Design review: a helical minibinder for antibiotic biosynthesis monooxygenase

The starting design is an 88-residue minibinder that rests its first and third helices against the target, an antibiotic biosynthesis monooxygenase. All structures and binding outcomes here are predicted, and none is measured.

Target sequence: MGDGFRGCARPIHSHDPELGMIRSLLRMKVKPGRERAFAALFEERQIPERAMAIPGCLSVELSIIDAGEILSTALWASPEAYQGWLNSPGRVDDIAALLPLLANVPDAVSPSEICEILLTSSQPVSGD

Starting binder: NEEEEEKRYRKLSKALVKYVLEYEGLELSEEEIDELADDFLDALLEAIEEKGLAAAFHFALEAVRERLRNPPKRLQKAIEEARKRKQQ

Predicted starting complex, target first:
């Protein structure tokens, strides 16, 4: 076999702009009490802005799940857009810089998760 | 380019070594840290190439811990001395 071809074809008109959108999630455990320092360094390194500069990046958020646990999420127009971010060489430097703030545990960084967006809803801010 | 990329990964390797040393409570000189990071670098690059950067993180940390348990010959005495100092 060895064929990397997916062979999946949808010749039918399923061109909804939300089709193919994904959300990436990365969970990180940080040293207790270092959550705001982590966020400050994340911001100082302009990680959200650098991700947003990748074509197809729609939004980036950094949030706290619980004491010592941070969630980094981003919305991508397509898997290819997300792959563009993954190929960014600056990510290596970011990890090296943030590493001292991570908790000293084997699973301090969980594997990235990918969610296909099946449904979305938004409220127009200016259209009320 | 290859040269800038290698420097970037050497920096990451050194950061991972320091992170594990902190966890283990071991103190090594900067020269000893550089030697350990150089020893670890090939394993780090292989893990990143095979698994991608994020997925390789856990593997990389365990690989550094293993090197502290079974260090390269030229670092064995330095690590033994660091463990003795920790016990003091």

Binder Y9, L12, A15 and L16 line a target helix carrying V92, I95, A96 and L99, while binder R8 forms a salt bridge with target D93. Farther along helix 1, Y19 and Y23 meet the target loop around N104, and E22 pairs with target K31. From helix 3, L53 and F57 add hydrophobic packing, and H58 hydrogen-bonds to the backbone of target P106.

Each step mutates the reference, meaning the best binder so far, and is compared with it.

Step 1. When A54D is applied, predicted binding strengthens. The alanine on helix 3 only grazes target S112, whereas the aspartate forms a salt bridge with target R91. That charge pairing probably outweighs the loss of binder H58's hold on target P106. D54 is carried into the new reference.

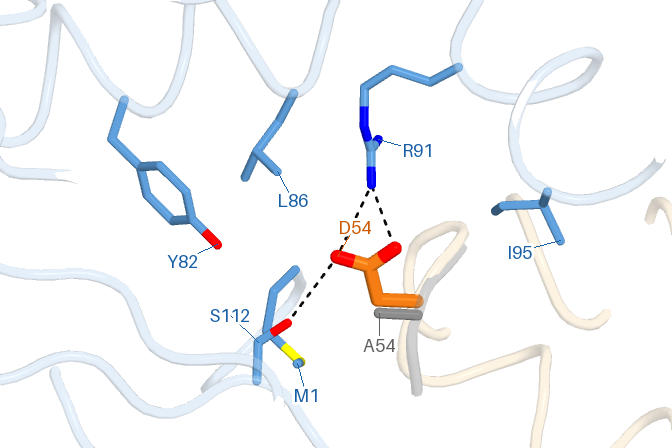
A54D near target R91, I95 and S112, with the old side chain gray, the new one orange and target residues blue. Each close-up shows one of several predicted models, with close polar atoms joined by dashes; the description keeps to bonds found in a majority of the models.

Step 2. The takeaway for L16I, Y19A and K51E is that predicted binding deteriorates. I16 still meets target L99, and E51 gains a salt bridge with target R10. A19 keeps only L99, giving up the tyrosine's packing on target L102 and A103 and its hydrogen bond to the A103 backbone. That loss may contribute, but it is not tested alone.

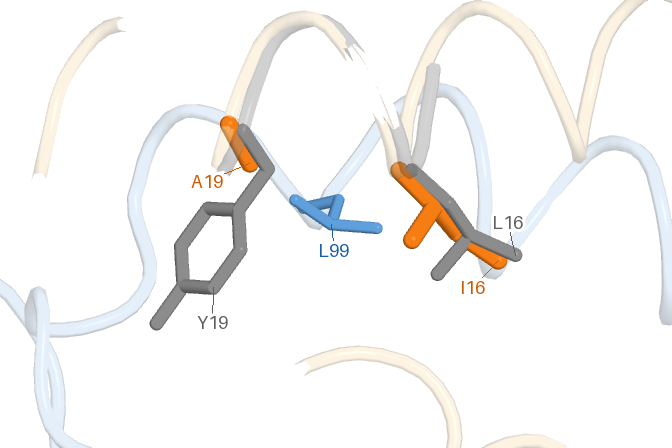
Y19A and L16I beside target L99, with the old binder laid onto the new pose.

Step 3. G52L in the binder is predicted to weaken binding severely. The glycine, in the loop before helix 3, makes no steady target contact, and the mutant has no reliable docked position. The turn may need glycine's backbone freedom or its lack of bulk.

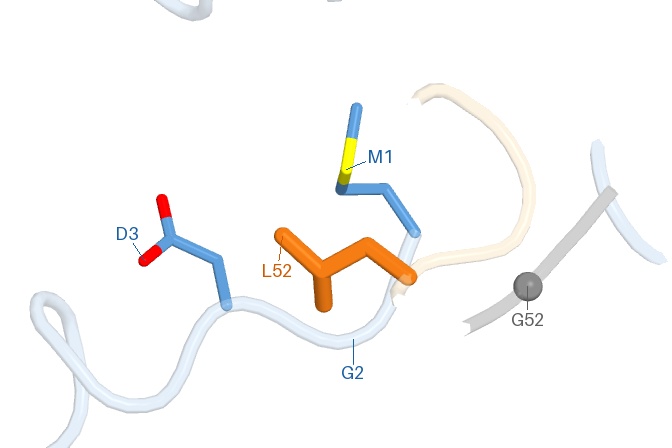
G52L near target M1, G2 and D3, with the variant laid onto the earlier design's pose.

Step 4. Applied together, R8E, L12A and Y19D are predicted to be highly detrimental. No dependable complex emerges. R8E puts a negative charge where arginine paired with target D93, L12A shortens the side chain covering target V92, I95 and A96, and Y19D brings charge toward target L99 and L102. Any of these could be responsible.

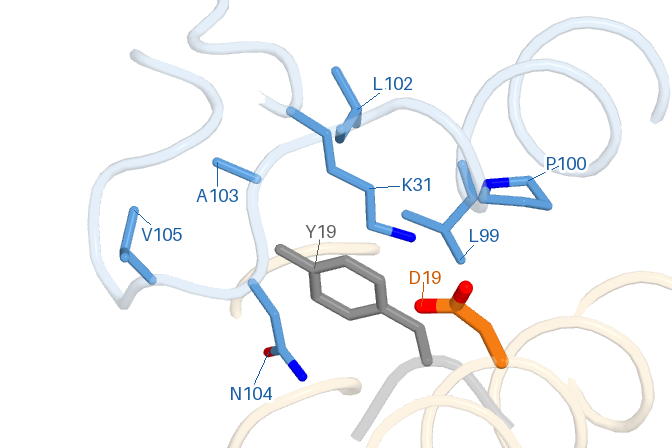
Y19D beside target L99, L102, A103 and N104.

Step 5. With E22Y, the hold on the target should weaken sharply. The glutamate pairs with target K31 and lies against target N104, while the tyrosine makes no steady contact. Neighboring binder contacts also rearrange. As a lone mutation, it suggests that this position benefits from an acid facing the lysine.

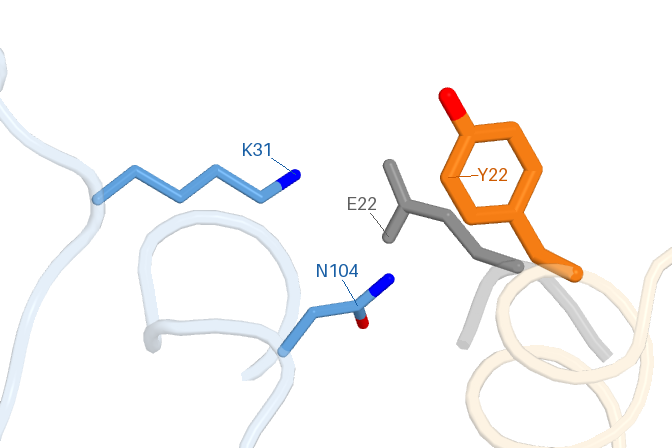
E22Y with target K31 and N104.

Step 6. For L16F, Y23K and R65K, the takeaway is poorer predicted binding. F16 meets target L99 as leucine did. Y23 spans target N104, V105 and P106, but lysine retains only N104, and K65 loses the arginine's faint contact with that loop. Thinner coverage of the loop is a plausible cause.

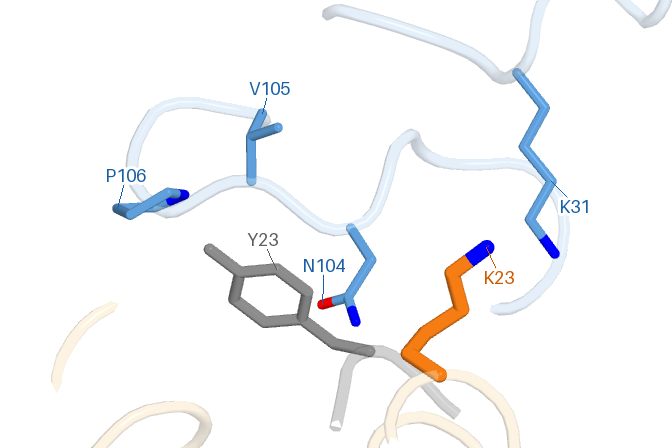
Y23K beside target N104, V105 and P106.

Step 7. Y9W and G52T in the binder greatly weaken predicted binding. Tryptophan rests on target V92 just as tyrosine does, and position 52 stays off the interface, so the contacts do not explain the drop. A second poor result on replacing G52 casts suspicion on the turn, though W9 may share the blame.

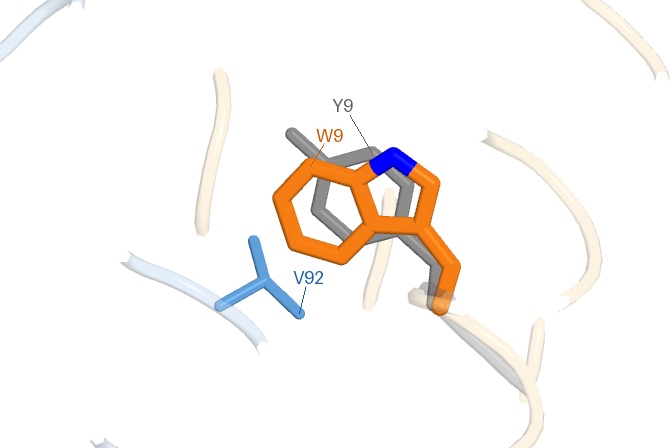
Y9W beside target V92.

Step 8. Applied to the reference, Y19V and E22Y are predicted to be very harmful. The model cannot place this binder with confidence. Valine lacks the tyrosine's reach and its hydroxyl, and the acid facing target K31 is gone. E22Y is already costly alone, so the valine's share is unclear.

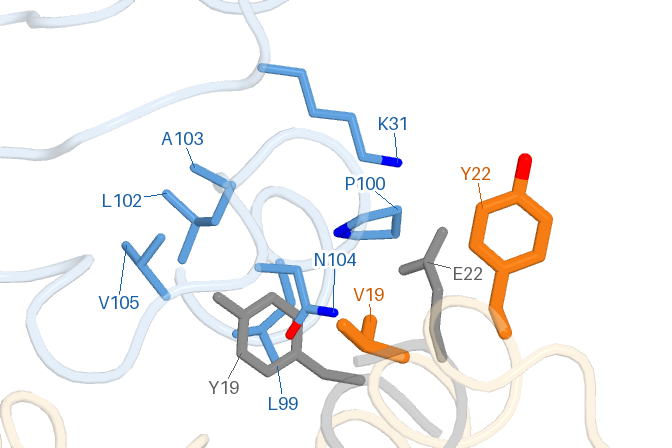
Y19V and E22Y near target K31, L99, L102 and N104.

Step 9. When Y19V, Y23L and F57W are introduced, binding is expected to fall steeply. V19 retains only target L99, and L23 only target N104. W57 touches the same target residues as the phenylalanine (I95, L99, L102 and V109), and binder H58 regains its hydrogen bond to target P106. The two lost rings may matter, or tryptophan may fit poorly.

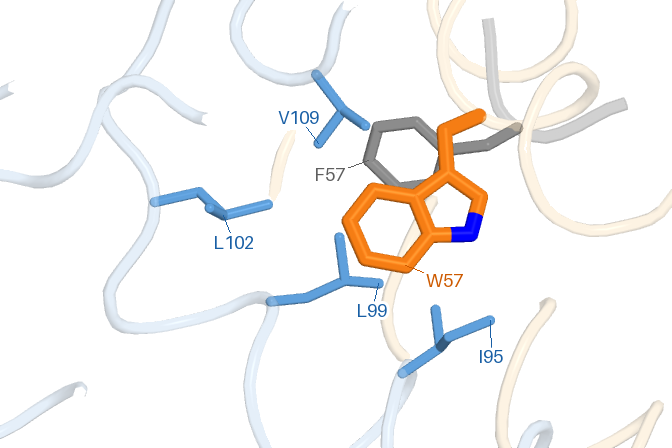
F57W among target I95, L99, L102 and V109.

Step 10. The takeaway for A15L is a large decline in predicted binding. Both side chains sit on target A96, so the added bulk finds no new partner. Meanwhile binder E22 loses its salt bridge with target K31, and binder Y19 leaves target L102. Leucine probably crowds a close approach between the helices.

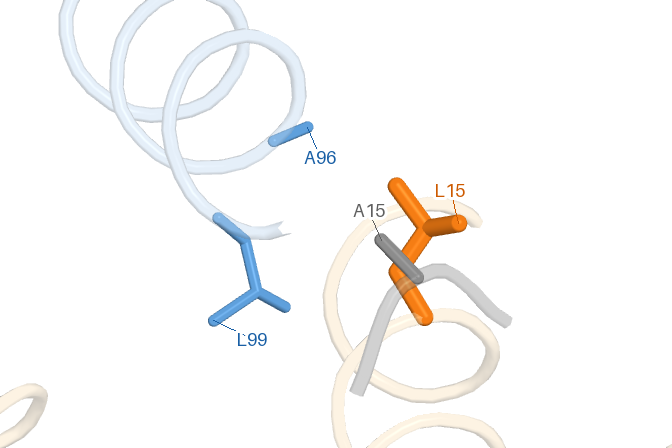
A15L beside target A96 and L99.

Step 11. R8Y, L12N and R65Q in the binder are predicted to weaken binding drastically, leaving no trustworthy docking. Tyrosine cannot supply the charge that pairs with target D93, and asparagine is a polar substitute for the leucine on target V92, I95 and A96. R65 contributes little contact in the reference, so the helix 1 mutations are the likelier causes.

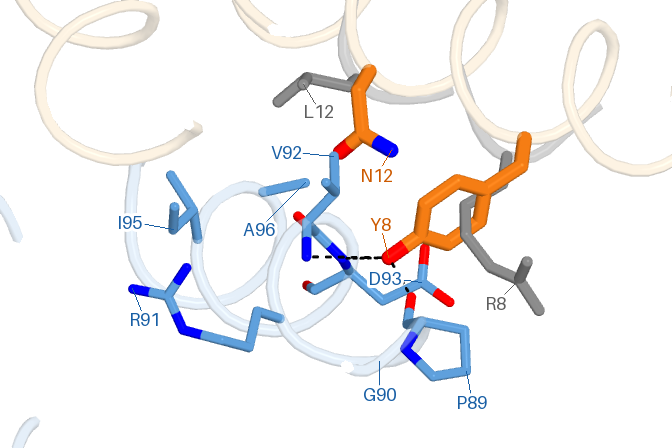
R8Y and L12N facing target V92, D93, I95 and A96.

Step 12. Applied as a pair, Y23F and F57Q are predicted to be detrimental. F23 keeps all of the tyrosine's packing on the target loop. Q57 keeps target I95 but loses L99, L102 and V109, which points toward poorer filling of this hydrophobic patch, although neither mutation is isolated.

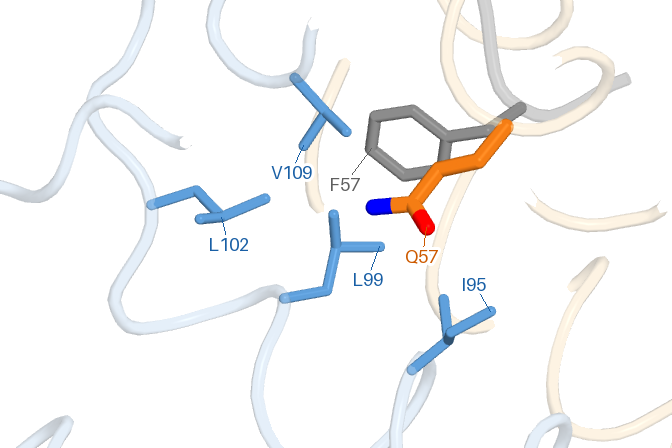
F57Q among target I95, L99, L102 and V109.

Step 13. Once Y19N, E22N and F57Y are made, binding should be far weaker. N19 merely brushes target L99, and N22 loses the salt bridge with target K31, consistent with step 5. Y57 preserves the ring's contacts, though its hydroxyl may be unwelcome in nonpolar surroundings.

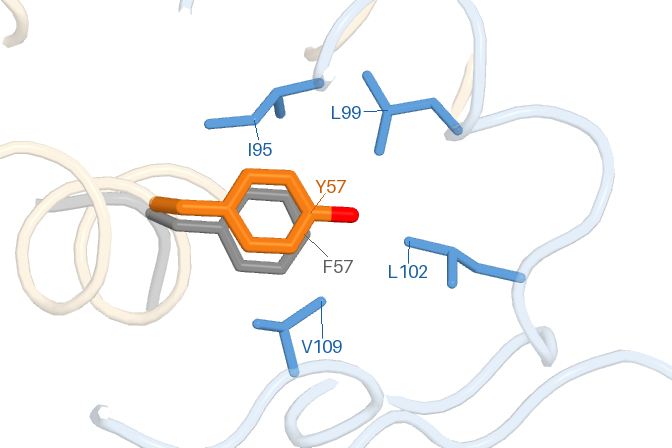
F57Y among target I95, L99, L102 and V109.

Step 14. The takeaway for L16F, Y19A and H58G is that predicted binding improves. F16 stays on target L99, and G58, like the histidine, only skims target P106. A19 gives up the tyrosine's contacts but makes a backbone hydrogen bond to target N104. The binder shifts, bringing its D54 onto target L26, its A55 onto target P111 and its F57 onto target A108.

Removing two bulky side chains may let it settle differently. L16F and Y19A each appeared in a losing combination, so their value may depend on context, and H58G is never tested alone. All three enter the reference.

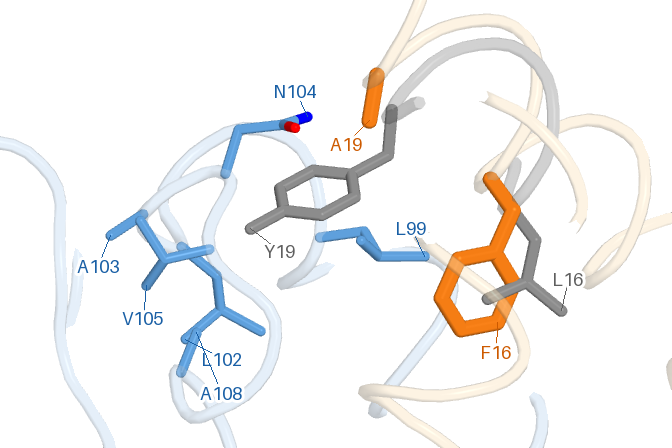
Y19A and L16F near target L99, L102 and N104.

Step 15. R8Y, F16D and E62F in the binder strongly weaken predicted binding. Y8 loses the salt bridge with target D93, and D16 puts a charge near target L99 while scarcely touching it. F62 extends its packing from target P106 to N104 and V105, but the binder shifts and several helix 1 contacts disappear. The added packing seems unable to offset those losses.

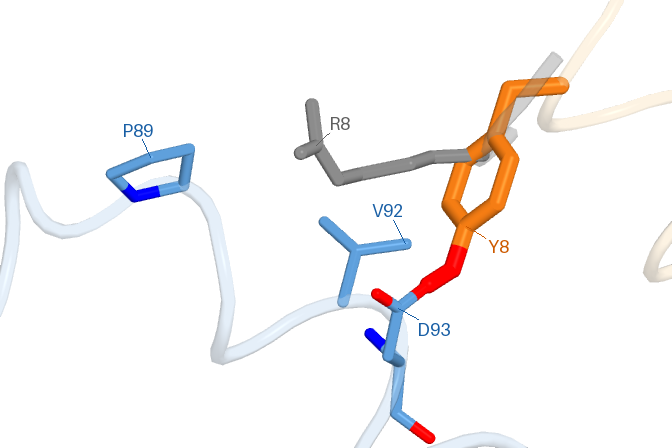
R8Y near target P89, V92 and D93.

Step 16. Applied to this binder, F57M and R65Q are predicted to be severely detrimental. Methionine touches target I95 and V109 but loses the ring's contacts with L99, L102 and A108. R65 now hydrogen-bonds to target N104, a bond glutamine does not keep. The binder moves again, and either loss could be behind it.

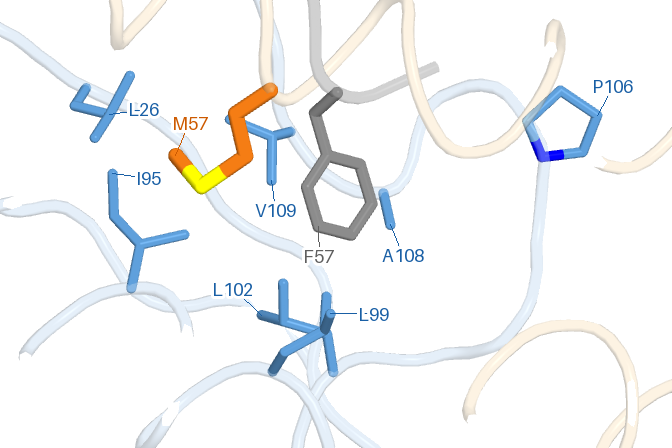
F57M among target I95, L99, L102, A108 and V109.

Step 17. When I48V and R83K are applied, predicted binding strengthens. These conservative mutations lie in helices 2 and 4, and neither position touches the target steadily before or after. The contacts offer no explanation, though an effect on the binder's own fold is possible. Both are carried forward.

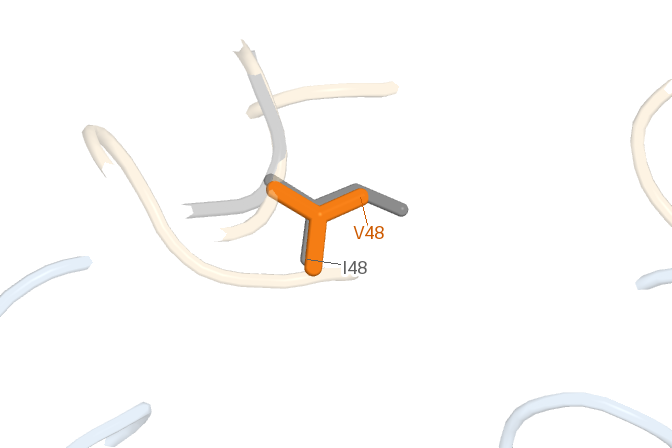
I48V, with no target residue close enough to draw.

Step 18. For E62A, the takeaway is weaker predicted binding. In the current reference the glutamate has no steady target contact, and neither does the alanine. The one contact gained, binder A15 on target L99, does not account for the decline. The reference keeps E62.

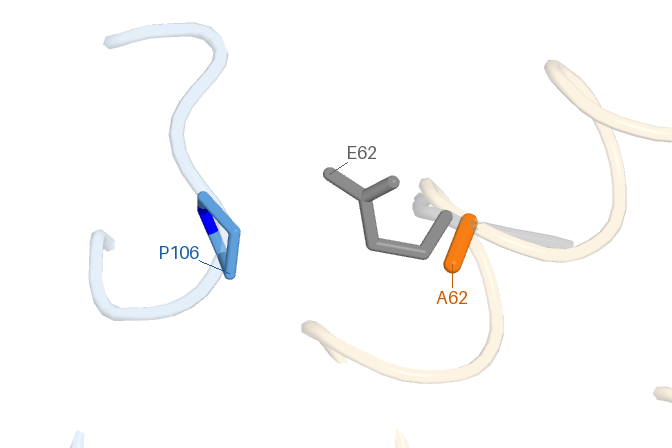
E62A near target P106.

The best design overall is the reference from step 17, carrying L16F, Y19A, I48V, A54D, H58G and R83K. It is predicted to bind far better than the start, with a confidently modelled interface.

Final binder: NEEEEEKRYRKLSKAFVKAVLEYEGLELSEEEIDELADDFLDALLEAVEEKGLDAAFGFALEAVRERLRNPPKRLQKAIEEAKKRKQQ

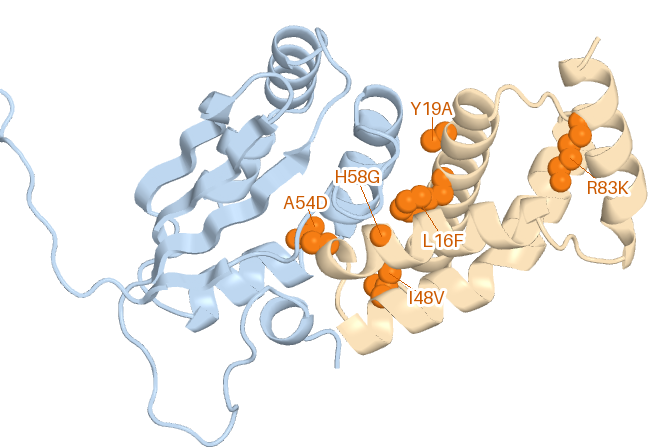
The whole final complex, with the target pale blue, the binder pale orange and side chains that differ from the start shown as orange spheres.

The predictions favor a hydrophobic center flanked by charge pairs. Binder L12, F16, L53 and F57 cover the target surface running through V92, I95, L99, L102 and V109. Position 57 appears best served by phenylalanine, though its replacements all came with other mutations. Around that center, the models favor acids at binder 54 for target R91 and binder 22 for target K31, both supported by single mutations. Arginine at binder 8 for target D93 has less direct support.

At target N104, the favored arrangement has packing from binder Y23 and L61 and hydrogen bonds from R65 and A19. Small residues at 19 and 58 do well in combination with F16. The predictions argue against bulk at binder 15, polar residues in the hydrophobic center, and replacing G52 or E62, even though those two make no steady contact with the target.